Target, a DUF192 domain-containing protein from Alteromonadaceae: MGKFFFVATMLMVSLGCVHAQDDSVQQLEQVQFDNIVIELGGKKYNVEYAKTFEQRARGLMFRKELCEDCGMFFKFNTAKLAGMWMKNTYIPLDVAFIDRNGVISDIKPLTPHSLASVGSSKKVLFALEMNQGWFAKHNIRVGDQINIHR

Starting minibinder, 80 residues: EPSDEELKKLLKEELSKIRSSFREEDVDIMVKLLRSKKLDSFSDDELAKELRKEGLGDYDDQEIKFAISQMKKVRKIVEQ

Folding the sequences together gives this model.
């Protein structure tokens, strides 16, 4: 009575042809944020602060939700015509672009997953991202002043 | 050989992997540099000077370094 042994040859077919290409995105998932207090419309808000290149690059990517008065304040190193992208961002946001004097120059919607760059109309040193509709709800308009409290 | 529109699409795909990046007009400048083959012959310092001269002068060094890195990535993708 013969026994047949099937030796299963485990051929590991490597499918790792693309995993090295996205290391920069994975490193962005590890970025940590401190908080900063902003004053806007006579009220203070505790928001996350993106001041390094890596923090600004990460932003609110991969977040599935944002509390009602939560947000992110971006600081650029130089005043510029800024661009924001939403490719890996799931939360509907609005962005306020803010000049070096703390004055809001633009408030624009940011659509989740969009490949369109959303830009400021003038040189800005800061941006503030909040849940979409937040600025309108709180009666915040172009021309309003933001103050920063460290 | 890819068209300008194909290069622009590839470059936007790479640049949009970060939140705070470049404007649409800046991408057009980068596509022109990709076409010029300067990416293959210029040092990173020379590429940075060229980008700043062509309209990216307000970007900091890390932003320019990122742009050059993504342009080189797109070059590699299209040069099978």
């Amino acid at each position: 009575m013969g026994k047949f042994f099937f030796v299963a040859t485990m051929l590991m077919v490597s499918l790792g042809c693309v995993h090295a290409q996205d290391d920069s995105v994975q490193q962005l998932e590890q970025v940590q944020f401190d908080n900063i207090v902003i004053e806007l419309g006579g009220k203070k808000y505790n928001v996350e602060y993106a001041k390094t290149f890596e923090q600004r690059a990460r932003g609110l990517m991969f977040r599935k939700e944002l509390c009602e008065d939560c947000g992110m304040f971006f600081k650029f190193n130089t005043a510029k015509l800024a661009g924001m992208w939403m490719k890996n961002t799931y939360i509907p946001l609005d962005v306020a672009f803010i000049d070096r004097n703390g004055v809001i120059s633009d408030i624009k919607p940011l659509t989740p997953h969009s490949l369109a760059s959303v830009g400021s109309s003038k040189k800005v040193l800061f941006a503030l991202e909040m849940n979409q509709g937040w600025f309108a709800k709180h009666n915040i308009r172009v021309g309003d002043q933001i103050n920063i409290h460290r | 050989e890819p068209s300008d529109e194909e290069l622009k699409k590839l470059l936007k795909e790479e640049l949009s992997k970060i939140r705070s990046s470049f404007r649409e007009e800046d991408v057009d400048i980068m596509v022109k540099l990709l076409r010029s083959k300067k990416l293959d012959s210029f040092s990173d310092d020379e590429l940075a000077k060229e980008l700043r001269k062509e309209g990216l002068g307000d970007y900091d060094d890390q932003e320019i370094k990122f742009a050059i890195s993504q342009m080189k990535k797109v070059r590699k993708i299209v040069e099978q």

The target site combines a helix carrying Phe53, Arg56 and Ala57, loops carrying Lys80, Trp85 and Thr89, and a strand carrying Glu129. The binder lays its central loop, residues 18 to 23, across this surface, with helices 1 and 5 also making contact. All structures and binding effects here come from computation, and none has been measured.

Each step mutates the binder and is compared with the reference, the best design so far. Its mutations carry forward only if the variant becomes the new reference.

Q: Does I18V/E24T/D60S weaken or strengthen binding to the target?

A: It greatly weakens predicted binding. In the central loop, Val18 still touches target Ala57 but falls short of Phe53. Ser60 loses the salt bridge that Asp60 makes with target Arg56, while Thr24 in helix 2 still hydrogen-bonds to target Ser117. The binder's Ser21 and Phe22 each lose a backbone hydrogen bond too. Several anchors seem to loosen together, so no single mutation can be blamed.

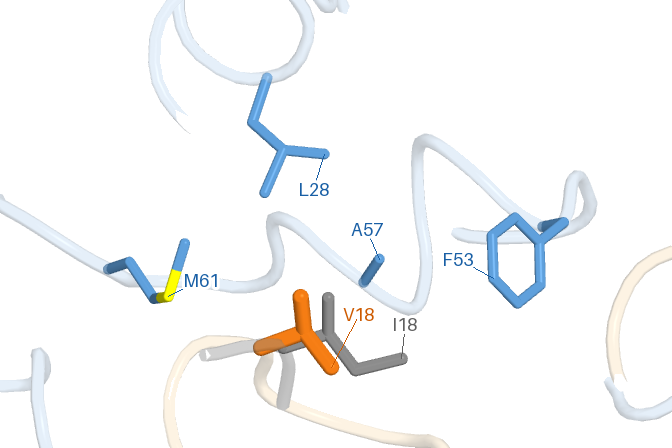
I18V, with the old side chain in gray, the new one in orange, and target residues including Phe53 and Ala57 in blue. Here and below, any dashes link polar atoms that lie close in one sampled model; the text follows the consensus of the predictions, so the two can differ.

Q: How would Q62K change the binder's engagement with the target?

A: It leaves predicted engagement about unchanged. Lys62 in helix 5 rests against target Phe53, as glutamine does, and adds a salt bridge to target Glu54. The new pair may do little more than replace interactions with water.

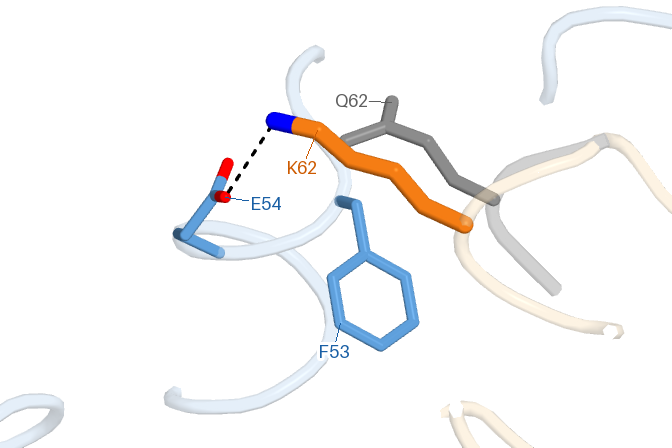
Q62K beside target Phe53 and Glu54.

Q: In your opinion, does S16A/I18M/E63Y push affinity up or down?

A: Down, by prediction. Ala16 in helix 1 and Met18 in the loop keep their packing partners. In helix 5, Tyr63 trades glutamate's salt bridges with target Arg56 and Lys80 for a hydrogen bond to the first and packing against the second. Losing an acid between two positive groups is a plausible cause, though it is not tested alone.

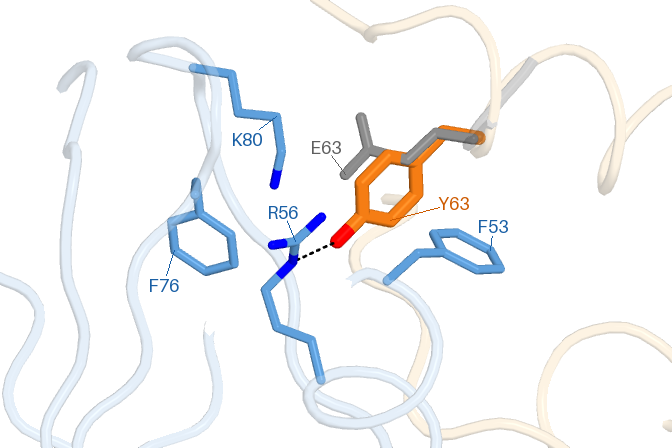
E63Y among target Phe53, Arg56, Phe76 and Lys80.

Q: Could you tell me if R19N makes this a weaker binder?

A: Not weaker, just about equivalent in the model. The loop's Arg19 forms a salt bridge with target Glu129 and hydrogen bonds with target Thr89 and the Trp85 backbone. Asn19 gives these up, but bonds to the backbone of target Arg56 and stays against Ala57 and Met61. That bond, with new contacts from binder Lys12, Lys17 and Ile18, may compensate. A positive charge appears dispensable here.

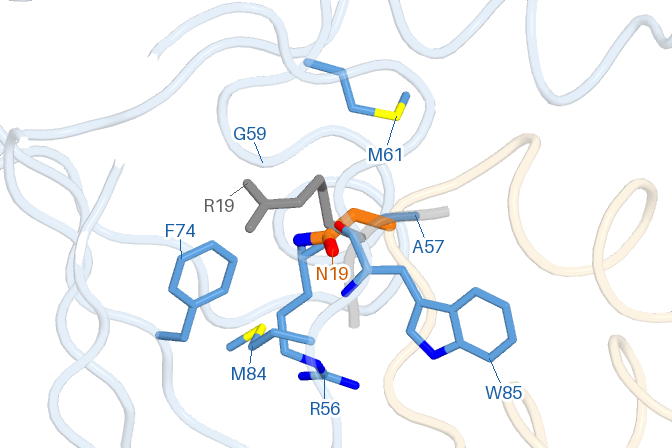
R19N with target Arg56, Ala57, Met61 and Trp85.

Q: Does R19M weaken or strengthen binding?

A: It weakens predicted binding. Met19 keeps the backbone bond to target Ala57 and lies against target Gly59, Met61 and Glu129, but its side chain makes no hydrogen bond or salt bridge. Since neutral asparagine is tolerated, the likely problem is covering polar target groups without offering them a partner.

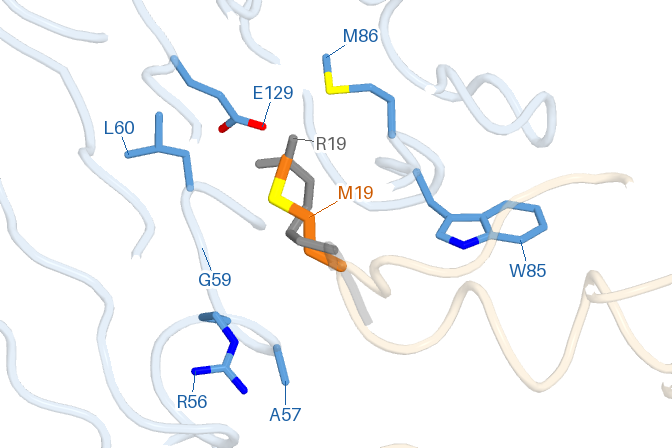
R19M with target Ala57, Gly59, Trp85 and Glu129.

Q: How would Q70K change engagement with the target?

A: Modelled engagement stays about the same. Neither glutamine nor lysine makes a lasting target contact from this helix 5 position, so the added charge presumably has little to act on.

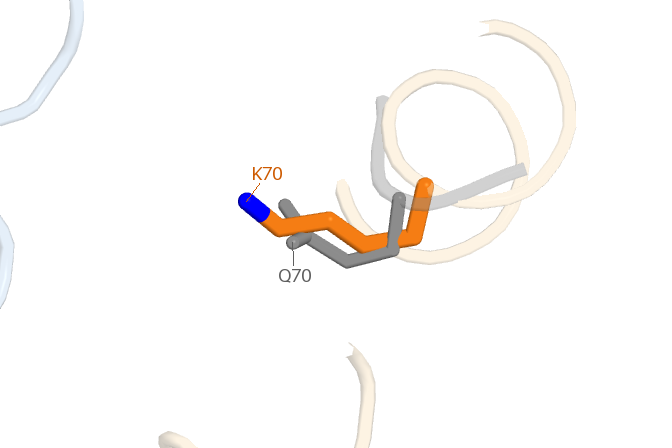
Q70K, with no target residue near enough to be drawn.

Q: Would you expect E13Q/R19A/E24M to push affinity up or down?

A: Far down, in the prediction. The variant cannot be placed reliably on the target, so its contacts are unknown. The mutations remove the charge that pairs Glu13 in helix 1 with target Lys87, the Arg19 side chain that reaches target Thr89 and Glu129, and the Glu24 side chain that bonds to target Ser117. Their separate costs cannot be told apart.

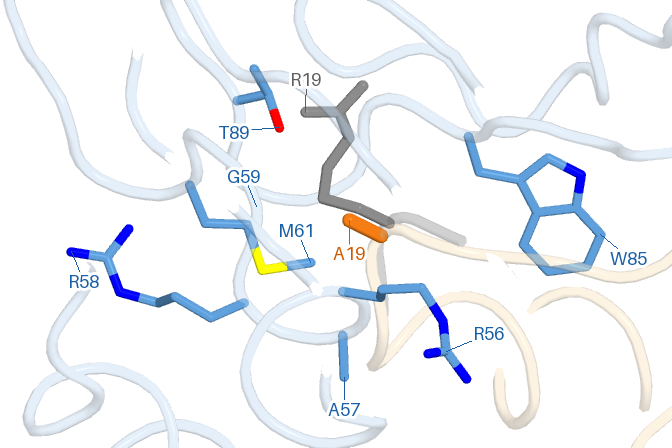
R19A with target Ala57, Met61, Trp85 and Thr89.

Q: Does R19I/S20A/F66P make this a weaker binder?

A: Yes, it is predicted to be much weaker, again with no dependable bound structure. Isoleucine cannot supply the side-chain hydrogen bonds of Arg19, and Ala20 removes a hydroxyl beside target Arg56. Pro66 takes away a ring that meets target Phe53 and may also distort helix 5, since proline lacks a backbone hydrogen to donate. Any of these could contribute.

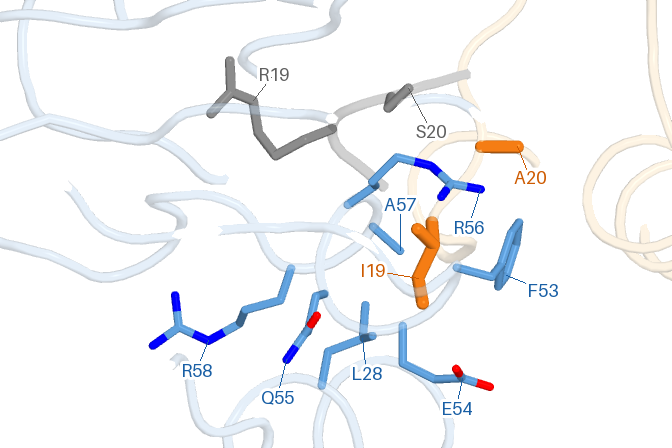
R19I/S20A laid onto the reference pose, near target Phe53, Arg56 and Ala57.

Q: Does R19M/D58Y/K73R weaken or strengthen binding?

A: It weakens computed binding greatly. Met19 again lacks arginine's polar network. In the loop before helix 5, Tyr58 reduces a salt bridge with target Lys123 to a hydrogen bond and loses the backbone bond to target Thr78. Position 73 has no stable contact before or after, while binder Ser20, Phe22 and Tyr59 each lose one. R19M is unfavorable alone, and the other mutations appear to add to its cost.

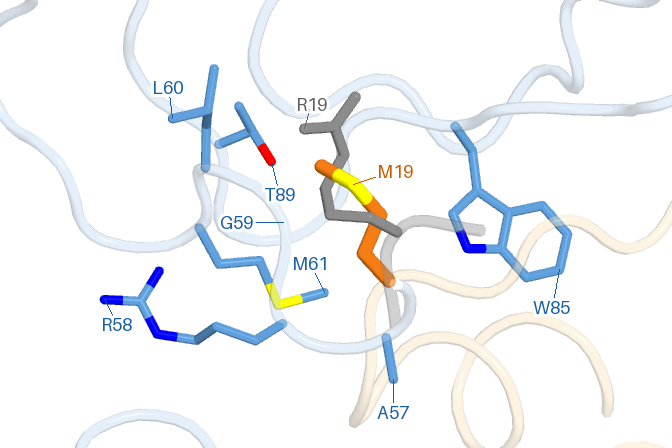
R19M with target Ala57, Met61, Trp85 and Thr89.

Q: How would S20E/S21G/Y59H change the binder's engagement?

A: It strengthens predicted engagement, and this variant becomes the reference. Where Ser20 only touches target Arg56, Glu20 forms salt bridges with target Arg56 and Lys80 and reaches Phe76 and Met84. Gly21 gives up packing against target Trp85 but keeps its backbone bond to Gly83, and His59 only grazes target Lys80 and Leu81. An acid reaching this positive patch is the likeliest explanation, although the three mutations are not separated.

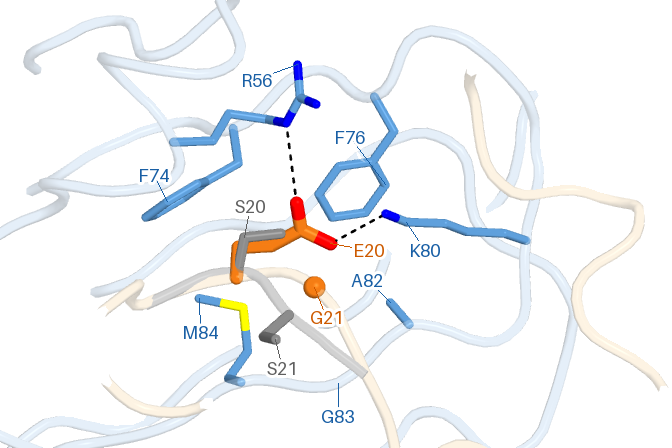
S20E/S21G with target Arg56, Phe76, Lys80, Gly83 and Met84.

Q: In your view, does R23Y push affinity up or down?

A: Sharply down, by prediction. At the end of the central loop, Arg23 lies against target Leu81 and Ala82, whereas Tyr23 meets Leu81 and Gly119. The binder's neighboring Glu24 loses its hold on target Ser117. A rigid ring may fit less well than a flexible chain, but these contacts do not fully explain so large a drop.

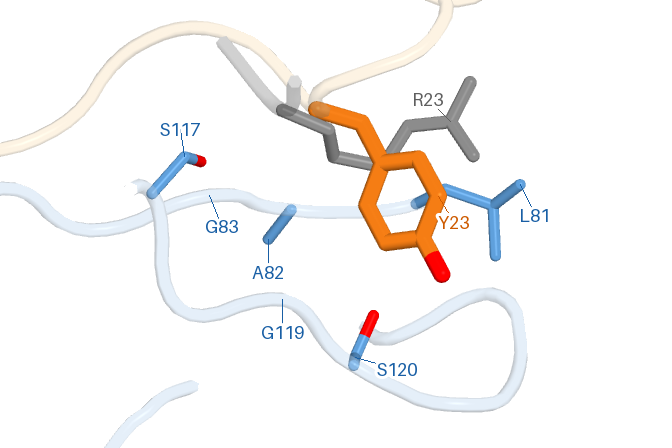
R23Y near target Leu81, Ala82, Ser117 and Gly119.

Q: Might K12E make this a weaker binder?

A: Not weaker, but roughly equivalent in the model. Lys12 in helix 1 touches target Trp85, while Glu12 finds no regular partner. Binder Glu24 and Val27 lose contact with target Ser117 and Trp85 respectively, and binder Arg19 gains contact with target Met86. These outlying contacts seem able to shift at little net cost.

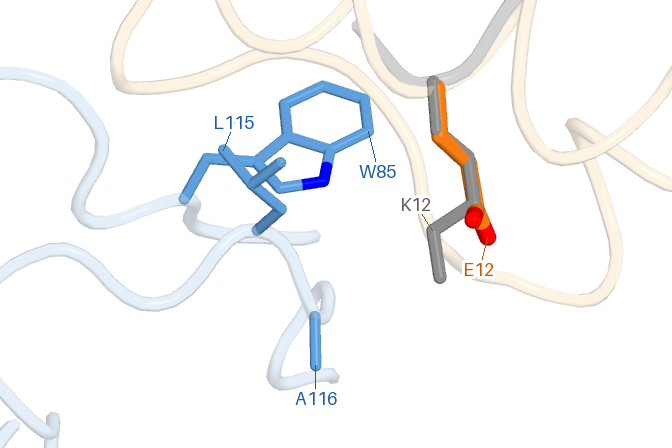
K12E near target Trp85, Leu115 and Ala116.

Q: Does Q62E weaken or strengthen binding?

A: Neither; predicted binding is about steady. Glu62 stays against target Phe53 while sitting close to the like charge of target Glu54. With lysine also making little difference, charge seems unimportant at this position.

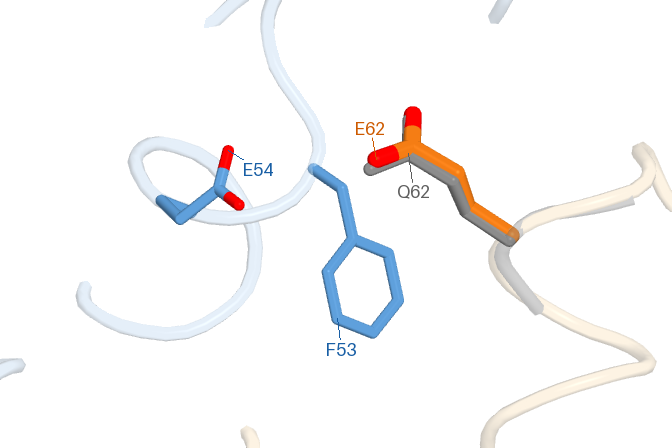
Q62E beside target Phe53 and Glu54.

Q: How would E20Y/F22W/H59Y change engagement?

A: It weakens modelled engagement. Tyr20 keeps glutamate's packing partners and hydrogen-bonds to target Arg56, but both salt bridges disappear. Trp22 loses a backbone bond to target Trp85, while the restored Tyr59 settles against target Lys80. The result fits a preference for an acid at position 20, though the larger ring at 22 could also be responsible.

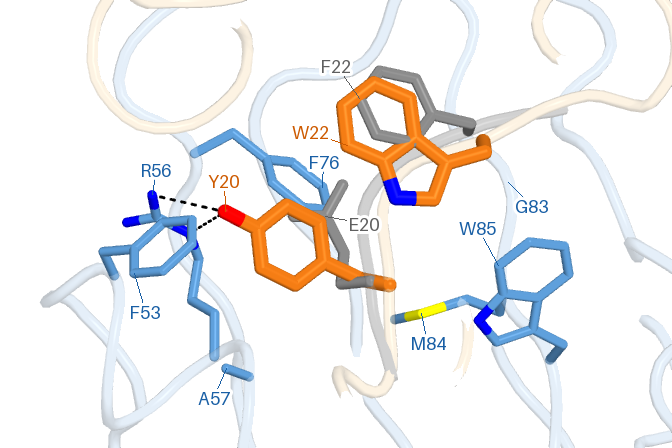
E20Y/F22W with target Arg56, Phe76, Met84 and Trp85.

Q: Would you say F66I pushes affinity up or down?

A: Down, according to the prediction. Ile66 in helix 5 still touches target Phe53, but binder Glu63 no longer does, and both Asp60 and Glu63 lose their salt bridges to target Arg56. The flat phenylalanine ring may seat this part of the binder in a way that a shorter, branched side chain cannot.

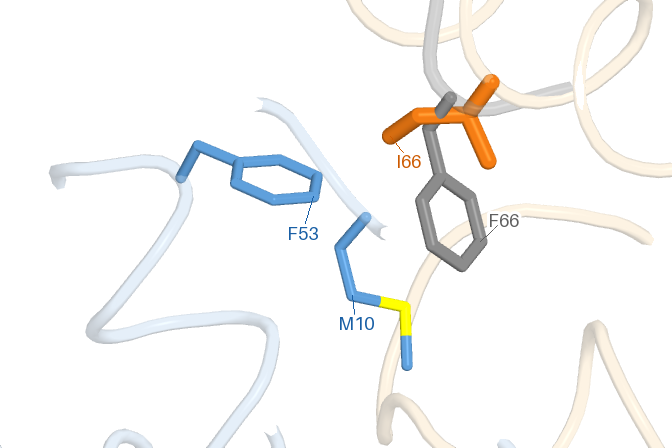
F66I with target Met10 and Phe53.

Q: Can you tell me whether R19Q makes this a weaker binder?

A: Not weaker; it is predicted to be stronger, and becomes the reference. Gln19 keeps the backbone bonds to target Ala57 and Trp85, and its side chain hydrogen-bonds to target Thr89, Glu129 and the Leu60 backbone. Binder Glu20 gains a backbone bond to target Arg56, and binder Lys12 and Glu13 now touch target Leu115. Glutamine's amide can both donate and accept hydrogen bonds, and it reaches one carbon farther than asparagine's. It probably matches this polar pocket better than the bulkier arginine does.

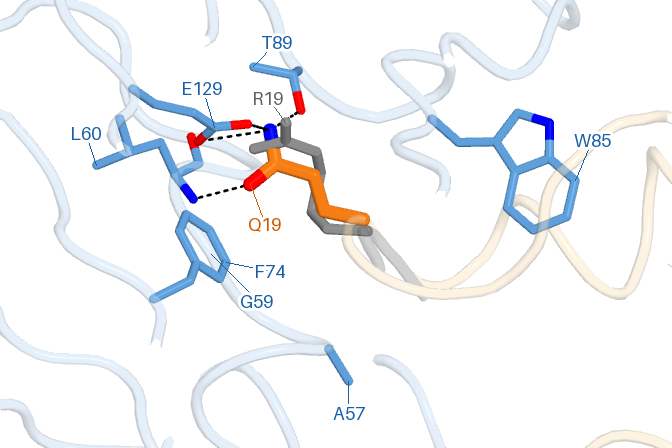
R19Q with target Ala57, Leu60, Trp85, Thr89 and Glu129.

Q: Does S16T/I18L/G21Q weaken or strengthen binding?

A: It weakens predicted binding by a large margin. Yet each new residue adds a contact: Thr16 with target Leu115, and Leu18 and Gln21 with target Trp85. Meanwhile, binder Glu13 loses its backbone bond to target Lys87, and both it and Lys12 leave target Leu115. The contacts do not account for the size of the loss. Crowding near helix 1 is possible, as is loop strain from replacing glycine.

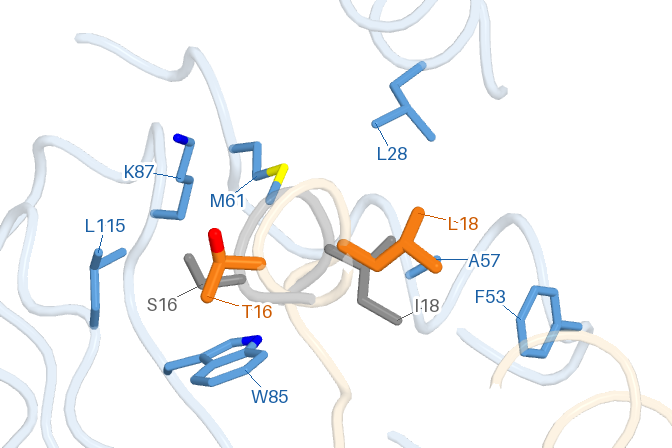
S16T/I18L with target Phe53, Ala57, Trp85, Lys87 and Leu115.

Q: How would Q62K change engagement in the current reference?

A: It leaves computed engagement essentially unchanged. Gln62 now hydrogen-bonds to target Glu54, and lysine replaces that bond with a salt bridge while staying on target Phe53. Binder Asp58 loses its backbone bond to target Thr78. Once again, the extra charge pair brings no evident net gain.

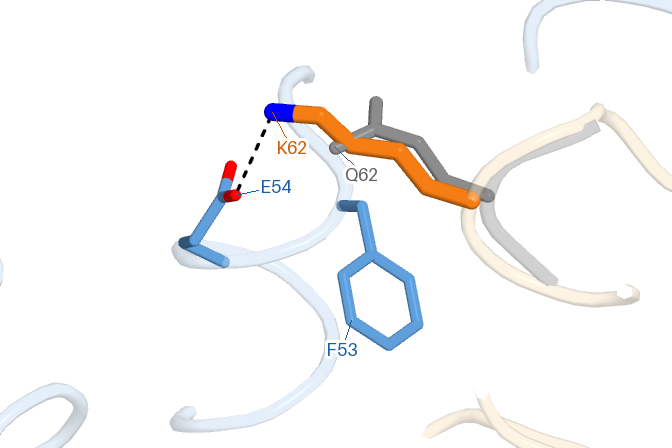
Q62K next to target Phe53 and Glu54.

Q: Do you think D58E pushes affinity up or down?

A: Neither direction, the prediction suggests. Glu58 keeps aspartate's backbone bond to target Thr78, its packing against target Lys80 and its salt bridge with target Lys123. The loop apparently accommodates the longer acid.

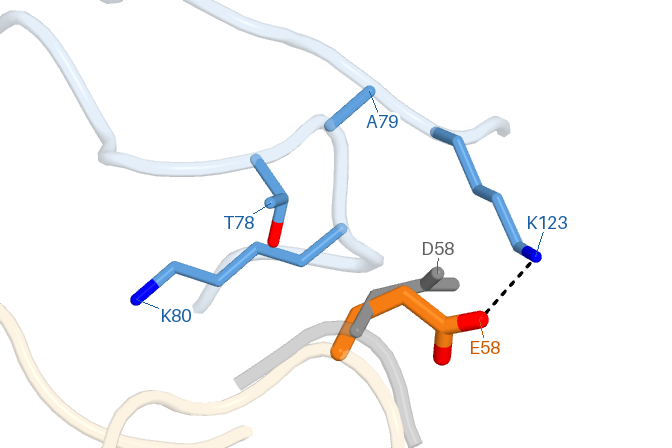
D58E with target Thr78, Lys80 and Lys123.

Q: Which design is best overall?

A: The one carrying R19Q/S20E/S21G/Y59H, which has a confidently modelled interface and is predicted to bind far better than the start. Its sequence is: EPSDEELKKLLKEELSKIQEGFREEDVDIMVKLLRSKKLDSFSDDELAKELRKEGLGDHDDQEIKFAISQMKKVRKIVEQ

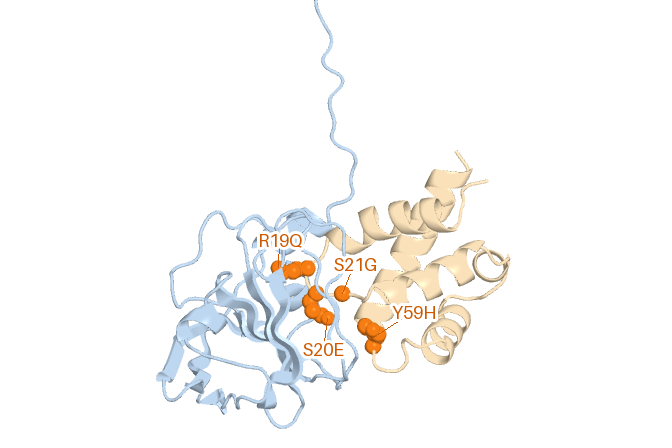
The whole final complex, with the target in pale blue, the binder in pale orange and the side chains that differ from the start as orange spheres.

Q: What does this target want from a binder?

A: The predictions favor a central loop whose backbone bonds to target Arg56, Ala57, Gly83 and Trp85. Binder position 19 calls for a hydrogen-bonding side chain: glutamine does best, arginine and asparagine come next, and methionine does worse. Glutamate at 20, paired with target Arg56 and Lys80, is favored together with Gly21 and His59, although their individual shares are unknown.

Around that loop, the predictions favor Arg23 over tyrosine, and Phe66 over isoleucine against target Phe53. Combined mutations also suggest keeping Ile18, the acids at 60 and 63 that face the target's positive patch, and an acid at 58, where aspartate and glutamate serve about equally. Positions 12, 62 and 70 tolerate the charge changes tried without gaining from them.

The changes to avoid, on these predictions, are a nonpolar residue at 19, the loss of acids facing target Arg56 and Lys80, and the loss of the ring at 66. Extra bulk in the central loop also deserves caution, since added contacts there can accompany much weaker predicted binding.